# Design review: a minibinder for a DUF86 protein

The target is a DUF86 domain-containing protein from Anaerolineae.

Target sequence: MRSEAQYLIDMVEAADAVARFLDGIERDAFLQDELRQSAVIQKIGVIGEAAGKISPELRGRYPDVSWSKIVGMRNLLVHGYFSIKETIVWTTATQSVPQLRTRISKILVQEFGIKL

Starting binder sequence: PLSPLAQRAQDVLDKFDANGPDGPKAITDEDVEVLEDIADEPDHEIDMFAVMPALLAVAEYRRNQ

Structure prediction before any mutation:
């Protein structure tokens, strides 16, 4: 059984994977790279899955994180539909994912004393 | 403060949320364009974790019509 701290760690590690997948990659190159797009989408799904396993109590202490939207996103991605434009994936991965990573790492310190 | 396009995008997201399960029905083609266009605007402040699931939900709804 995974601990609650481990689910938060899973979110940070998935966000770090996205950063690694995009290191040195230009937007236009990403838009033409179906394999990399798929890898980034998979990690965004991991973030949503792990977020869904965080207790309502912990989530309620950090209402500035869009927990319900992040969890809901994973459920929509599971239906396997790539109707979303690659530009949306790019902007999510390059702007919102790093912002979330920063916030989740602070939660890990505050709740569990874990510094990544 | 939000740019004009970012304010329009936020208004679309607020409408989506206000309609609960009917959110996807409330979103027009023009609204979708606004949400898609904000992704191309540099340094916007819109949370893409709100945009992405809204667009996915609209796409799923329309596919099932």
């Amino acid at each position: 059984m995974r601990s609650e701290a481990q689910y938060l760690i899973d979110m940070v590690e998935a966000a770090d994977a996205v950063a690694r997948f995009l290191d040195g990659i230009e937007r236009d190159a990403f838009l033409q790279d179906e394999l990399r797009q798929s890898a980034v989408i998979q990690k965004i799904g991991v973030i949503g899955e792990a977020a869904g396993k965080i207790s309502p109590e912990l989530r309620g202490r950090y209402p500035d994180v869009s927990w319900s939207k992040i969890v809901g996103m994973r459920n929509l991605l599971v239906h396997g539909y790539f109707s979303i434009k690659e530009t949306i994936v790019w902007t999510t991965a390059t702007q919102s994912v790093p912002q979330l990573r920063t916030r989740i790492s602070k939660i890990l310190v505050q709740e569990f004393g874990i510094k990544l | 403060p939000l740019s004009p396009l970012a304010q329009r995008a936020q208004d679309v997201l607020d409408k989506f949320d206000a309609n609960g399960p009917d959110g996807p029905k409330a979103i027009t083609d023009e609204d979708v364009e606004v949400l898609e266009d904000i992704a191309d605007e540099p340094d916007h402040e819109i949370d893409m974790f709100a945009v992405m699931p809204a667009l996915l939900a609209v796409a799923e709804y329309r596919r099932n019509q």

All structures and effects described here were computed, and none has been confirmed by experiment.

## The binder's third helix and the loop after it

The first candidate carried I to L at position 38, in helix 3, and H to N at position 44, in the following loop, and was predicted to outperform the starting binder. Position 38 made no stable contact with either side chain. H44 had only grazed target T91 and Q95, whereas N44 hydrogen-bonded to Q95, and binder A39 gained packing on target T87. The new bond is a plausible explanation, though neither mutation was tested alone. This became the best design so far.

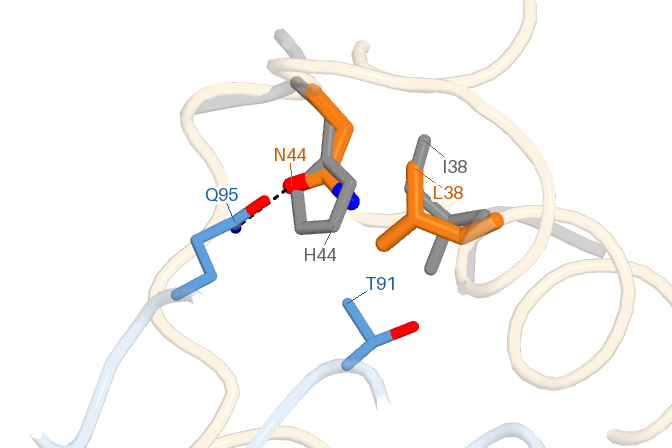
H to N at position 44 and I to L at position 38, with target T91 and Q95; in close-ups, old side chains are gray, new ones orange and target residues blue. Here and below, any dashes link polar atoms that lie close in one sampled model; the description keeps to bonds found in a majority of the models.

Changing E to G at loop position 45 and A to V at position 54, in helix 4, left the modelled interface about as strong. Neither position held a steady contact before or after, which may explain the tolerance, although binder A50 slipped off target K69. Neither mutation was kept.

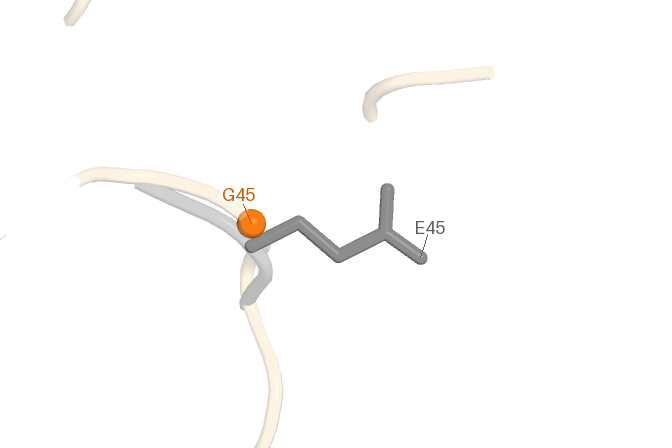
E to G at position 45, with no target residue near enough to draw.

## Helix 4 and the polar rim

With L to H at position 35, in helix 3, and R to E at position 63, near the end of helix 4, predicted recognition of the target was far poorer. L35 had lightly touched target I88, and R63 had hydrogen-bonded to target S83. Glutamate cannot donate that bond, but the candidate could not be placed reliably on the target, so the cause remained uncertain. It was set aside.

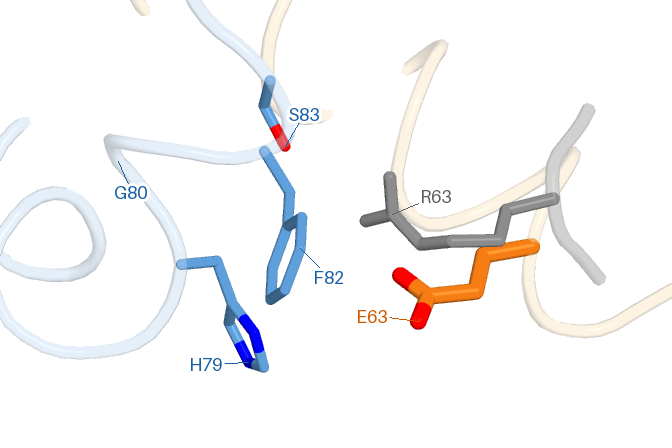
R to E at position 63, with target H79, G80, F82 and S83.

The binder bearing I to L at loop position 46 and L to V at position 56, in helix 4, was expected to hold the target far less well than the best design so far. Position 46 lost its backbone hydrogen bond to target Q95. L56 had packed against target L76, L77 and I84, and the shorter valine missed L77. Binder M48 and F49 also lost some packing, suggesting a wider loosening. Both mutations were dropped.

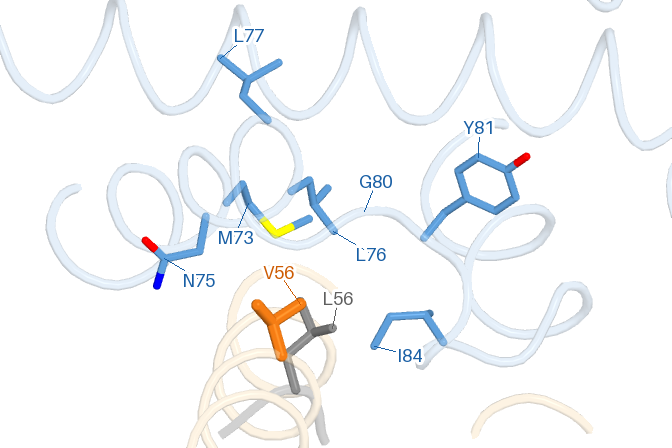
L to V at position 56, with target residues including L76, L77 and I84.

Next came D to E at position 40, in helix 3, and F to Y at position 49, in helix 4, which together hurt predicted binding badly and were discarded. D40 had formed a salt bridge with target R27; the longer glutamate lay against T87 instead. F49 had nestled among target I70, M73, T92, S96, V97 and L100, and tyrosine lost T92 and V97. Its hydroxyl may suit this largely nonpolar pocket poorly, but the missing salt bridge could matter as much.

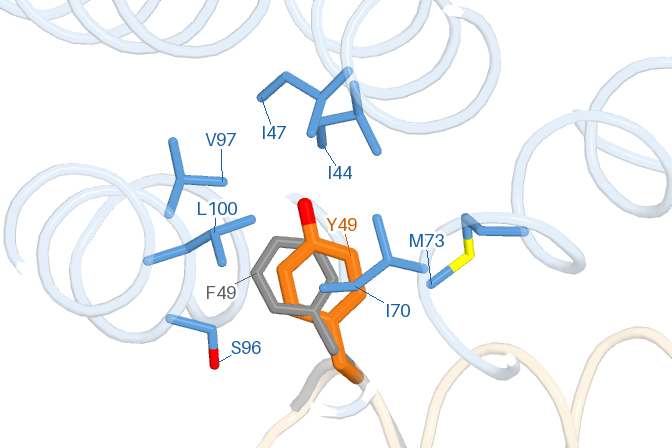
F to Y at position 49, with target residues including I70, M73, V97 and L100.

## Around target K85, I88 and L76

A candidate with E to M at position 36 and A to R at position 39, both in helix 3, fell far below the best design so far in predicted binding and was not kept. E36 had formed a salt bridge with target K85, while A39 had sat against T87 and I88, its backbone hydrogen-bonded to T91. No trustworthy bound arrangement emerged. Methionine cannot pair with a charge, and arginine may have been too large for alanine's place.

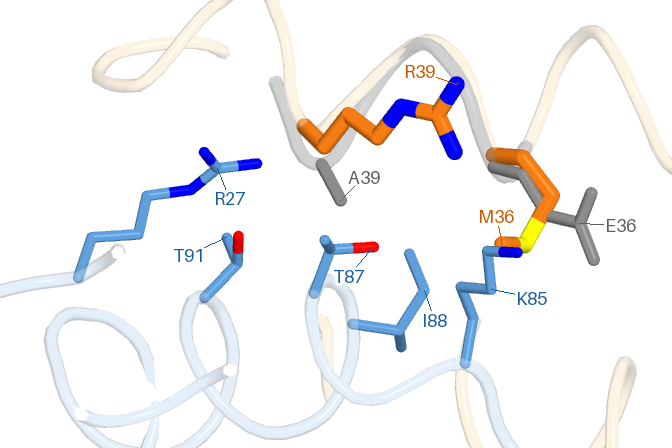
A to R at position 39 and E to M at position 36, with target R27, K85, T87, I88 and T91.

Mutating E to R at position 36 and V to L at position 51, in helix 4, greatly weakened the computed interface. V51 had only brushed target I88. Again the binding arrangement was uncertain, but replacing the acidic partner of target K85 with a positive charge could reasonably cause repulsion. The pair was left behind.

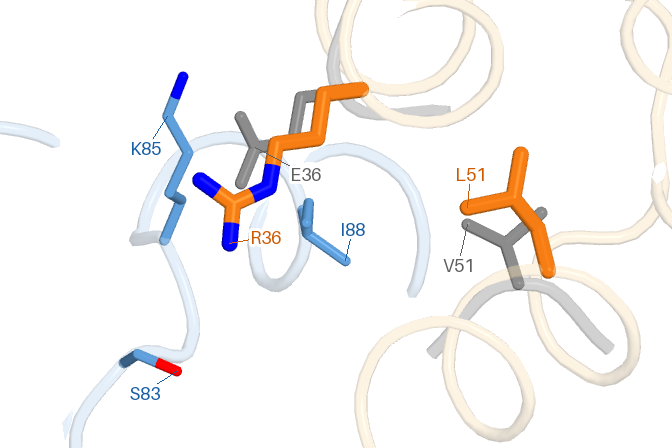
E to R at position 36 and V to L at position 51, with target S83, K85 and I88.

In the variant with F to M at position 49 and L to N at position 56, predicted recognition was much poorer. Methionine no longer reached target I70 or L100, and the polar asparagine lost L77. Binder E36 also lost its salt bridge to target K85, and D47 its hydrogen bond to S66. New contacts at the edge, including binder E60 on target H79, apparently did not compensate, and neither mutation advanced.

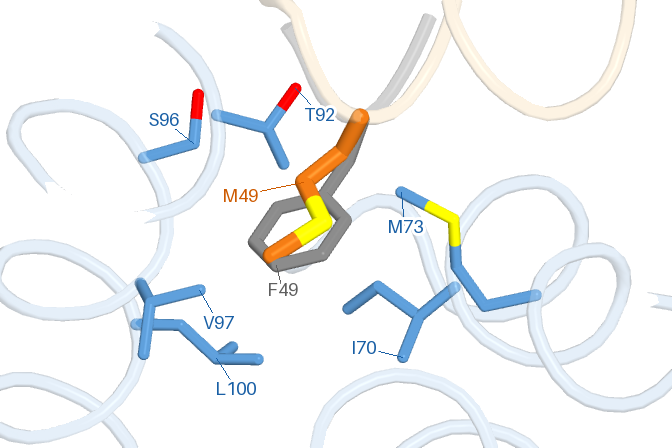
F to M at position 49, with target I70, M73, T92, S96, V97 and L100.

The binder with E to P at position 36 and E to Q at position 60, in helix 4, was predicted to bind far worse than the best design so far, and was rejected. Proline still touched target K85 but offered no charge, and it can disturb a helix. Q60 skimmed target L76 and H79 just as glutamate had, while binder R63 lost its bond to target S83. Position 36 seems the likelier cause.

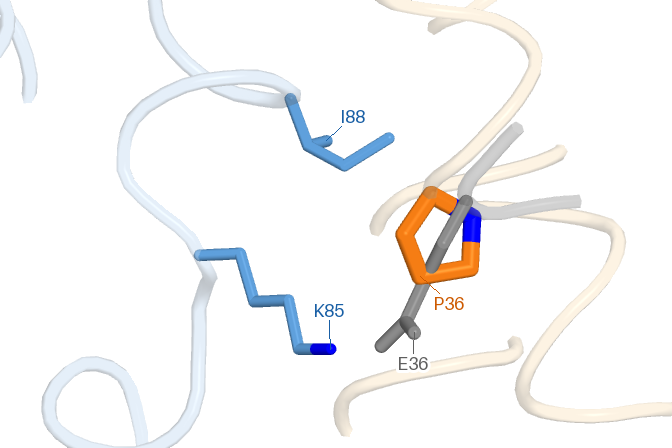
E to P at position 36, with target K85 and I88.

Combining L to F at position 56 with R to E at position 63 sharply reduced predicted binding. The ring kept target L76 and I84 but met N75 in place of L77, suggesting that extra bulk could not substitute for leucine's shape. E63 lost the bond to target S83 and only grazed F82, and the salt bridge from binder E36 disappeared. The best design so far stood.

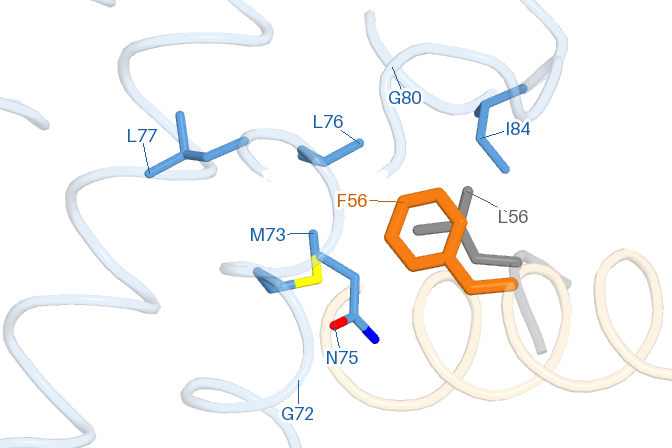
L to F at position 56, with target residues including N75, L76, L77 and I84.

## Around target I84 and K69

A candidate carrying E to R at loop position 45 and L to M at position 55, in helix 4, surpassed the best design so far in predicted binding, and replaced it. R45 came lightly against target Q95, where glutamate had made no lasting contact. M55 packed on target I88 as leucine had, while binder M48 lost touch with I88. These small shifts do not explain the gain.

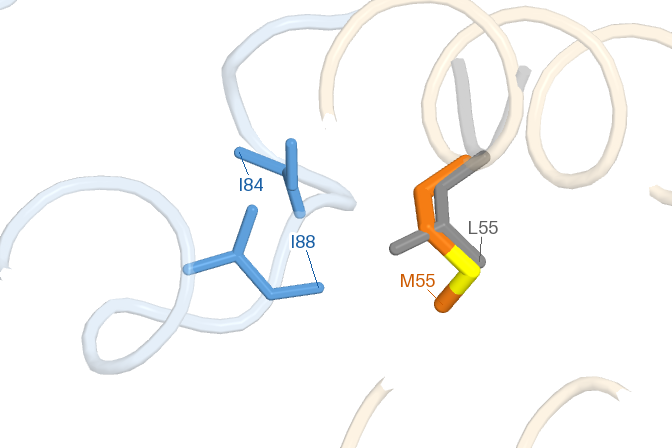
L to M at position 55, with target I84 and I88.

Changing D to W at position 17, in helix 1, and A to N at position 50, in helix 4, left the computed interface about as strong. Tryptophan traded the salt bridge with target K69 for packing against it, while N50 kept alanine's packing on K69 and added a hydrogen bond. One change may have offset the other. Binder N44 lost a backbone bond to target Q95, and the pair was not adopted.

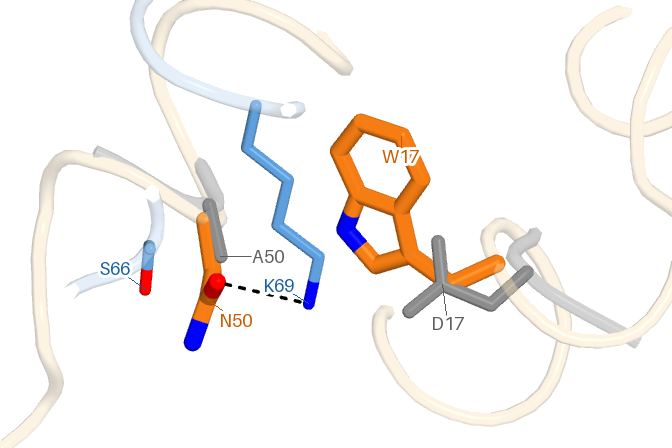
A to N at position 50 and D to W at position 17, with target S66 and K69.

With P to F at position 53, in helix 4, and M back to L at position 55, predicted recognition was better. Proline had packed on target K69 and M73; phenylalanine also covered G72 and L76. L55 now reached target I84 as well as I88, and binder M48 regained I88. Backbone bonds shifted too, binder A39 moving from target T91 to R27 and binder N44 from Q95 to Q99. Broader packing or removing a proline from the helix may have helped. This became the best design so far.

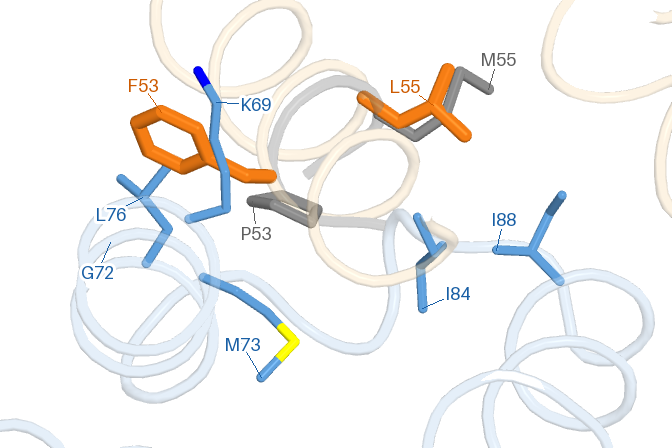
P to F at position 53 and M to L at position 55, with target K69, G72, M73, L76, I84 and I88.

The binder bearing L to F at position 35 and A to V at position 50 was expected to bind about as well as the best design so far. F35 still only brushed target I88, and V50 still lay on K69, so the added bulk apparently found little to grip. Binder A39 switched its backbone bond back from target R27 to T91. Neither mutation was retained.

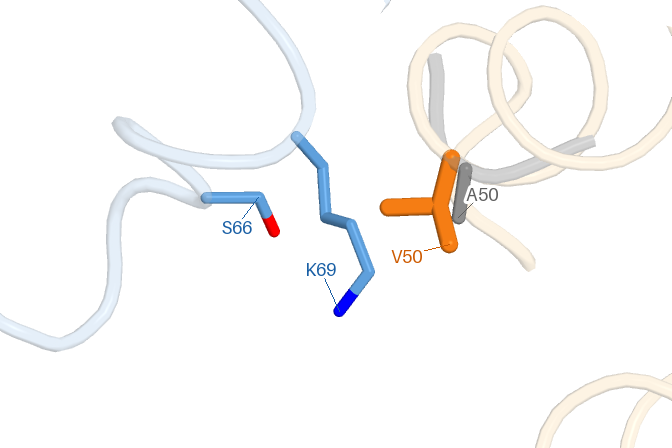
A to V at position 50, with target S66 and K69.

Introducing D to E at position 17 and F to E at position 53 made little difference to predicted binding. E17 preserved the salt bridge with target K69. E53 lost target L76 but still packed on K69, G72 and M73, suggesting that a ring was not essential. D17 and F53 stayed.

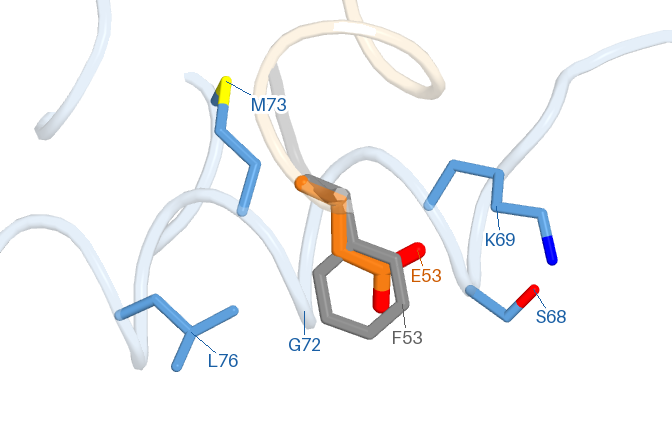
F to E at position 53, with target S68, K69, G72, M73 and L76.

## Around target M73 and the helix bearing S96

A candidate with N to D at position 44 and F to N at position 53 roughly matched the best design so far in predicted binding, without replacing it. D44 kept the packing on target Q95 and the backbone bond to Q99. N53 gave up target L76 but hydrogen-bonded to the backbone of M73. Since F, E and N fared alike at 53, any earlier benefit there may have come from removing proline.

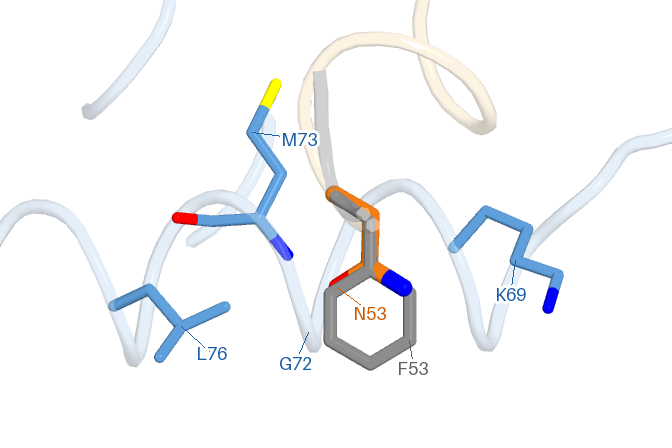
F to N at position 53, with target K69, G72, M73 and L76.

Mutating M to S at position 48 and A to I at position 57, both in helix 4, severely weakened the modelled interface. M48 had spread across target I88, T91, T92 and S96. Serine added a hydrogen bond to S96 but lost the packing on I88 and S96, while I57 pressed on target L76, which alanine had only grazed. Binder N44 also lost its bond to target Q99. Lost nonpolar coverage or crowding at 57 could be responsible, and both mutations were dropped.

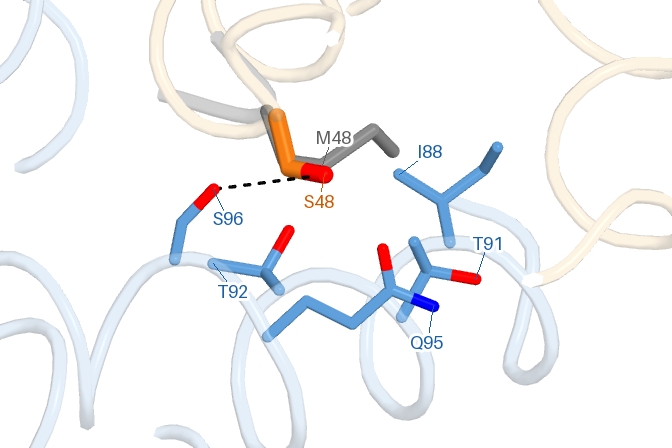
M to S at position 48, with target I88, T91, T92, Q95 and S96.

## What this target wants from a binder

The best design overall carried L38, N44, R45 and F53. It was predicted to bind far better than the starting binder, with a confidently modelled interface.

Final binder sequence: PLSPLAQRAQDVLDKFDANGPDGPKAITDEDVEVLEDLADEPDNRIDMFAVMFALLAVAEYRRNQ

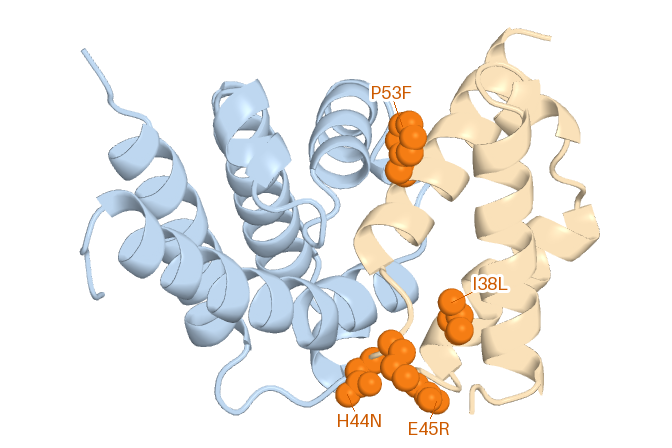
The final complex, with the target in pale blue, the binder in pale orange and side chains that differ from the start as orange spheres.

Mutations came in pairs, so individual preferences are inferences. The predictions favor a nonpolar face on binder helix 4: phenylalanine at 49 in the pocket lined by target I70, M73, V97 and L100, methionine at 48 across I88 and T92, and leucine at 56 reaching L77. Binder M52 on target M73 and T92, and L55 on I84 and I88, complete that face.

Around it, they favor binder E36 paired with target K85, D40 paired with R27, a small residue at 39, and N or D at 44 beside Q95. Binder positions 17, 50 and 53, near target K69, were more forgiving, with F, E and N all serving at 53 in the place of the original proline.

The changes to avoid are those seen in much weaker predictions, chiefly removing the acid at 36, reshaping the side chains at 48, 49 or 56, and putting glutamate at 63.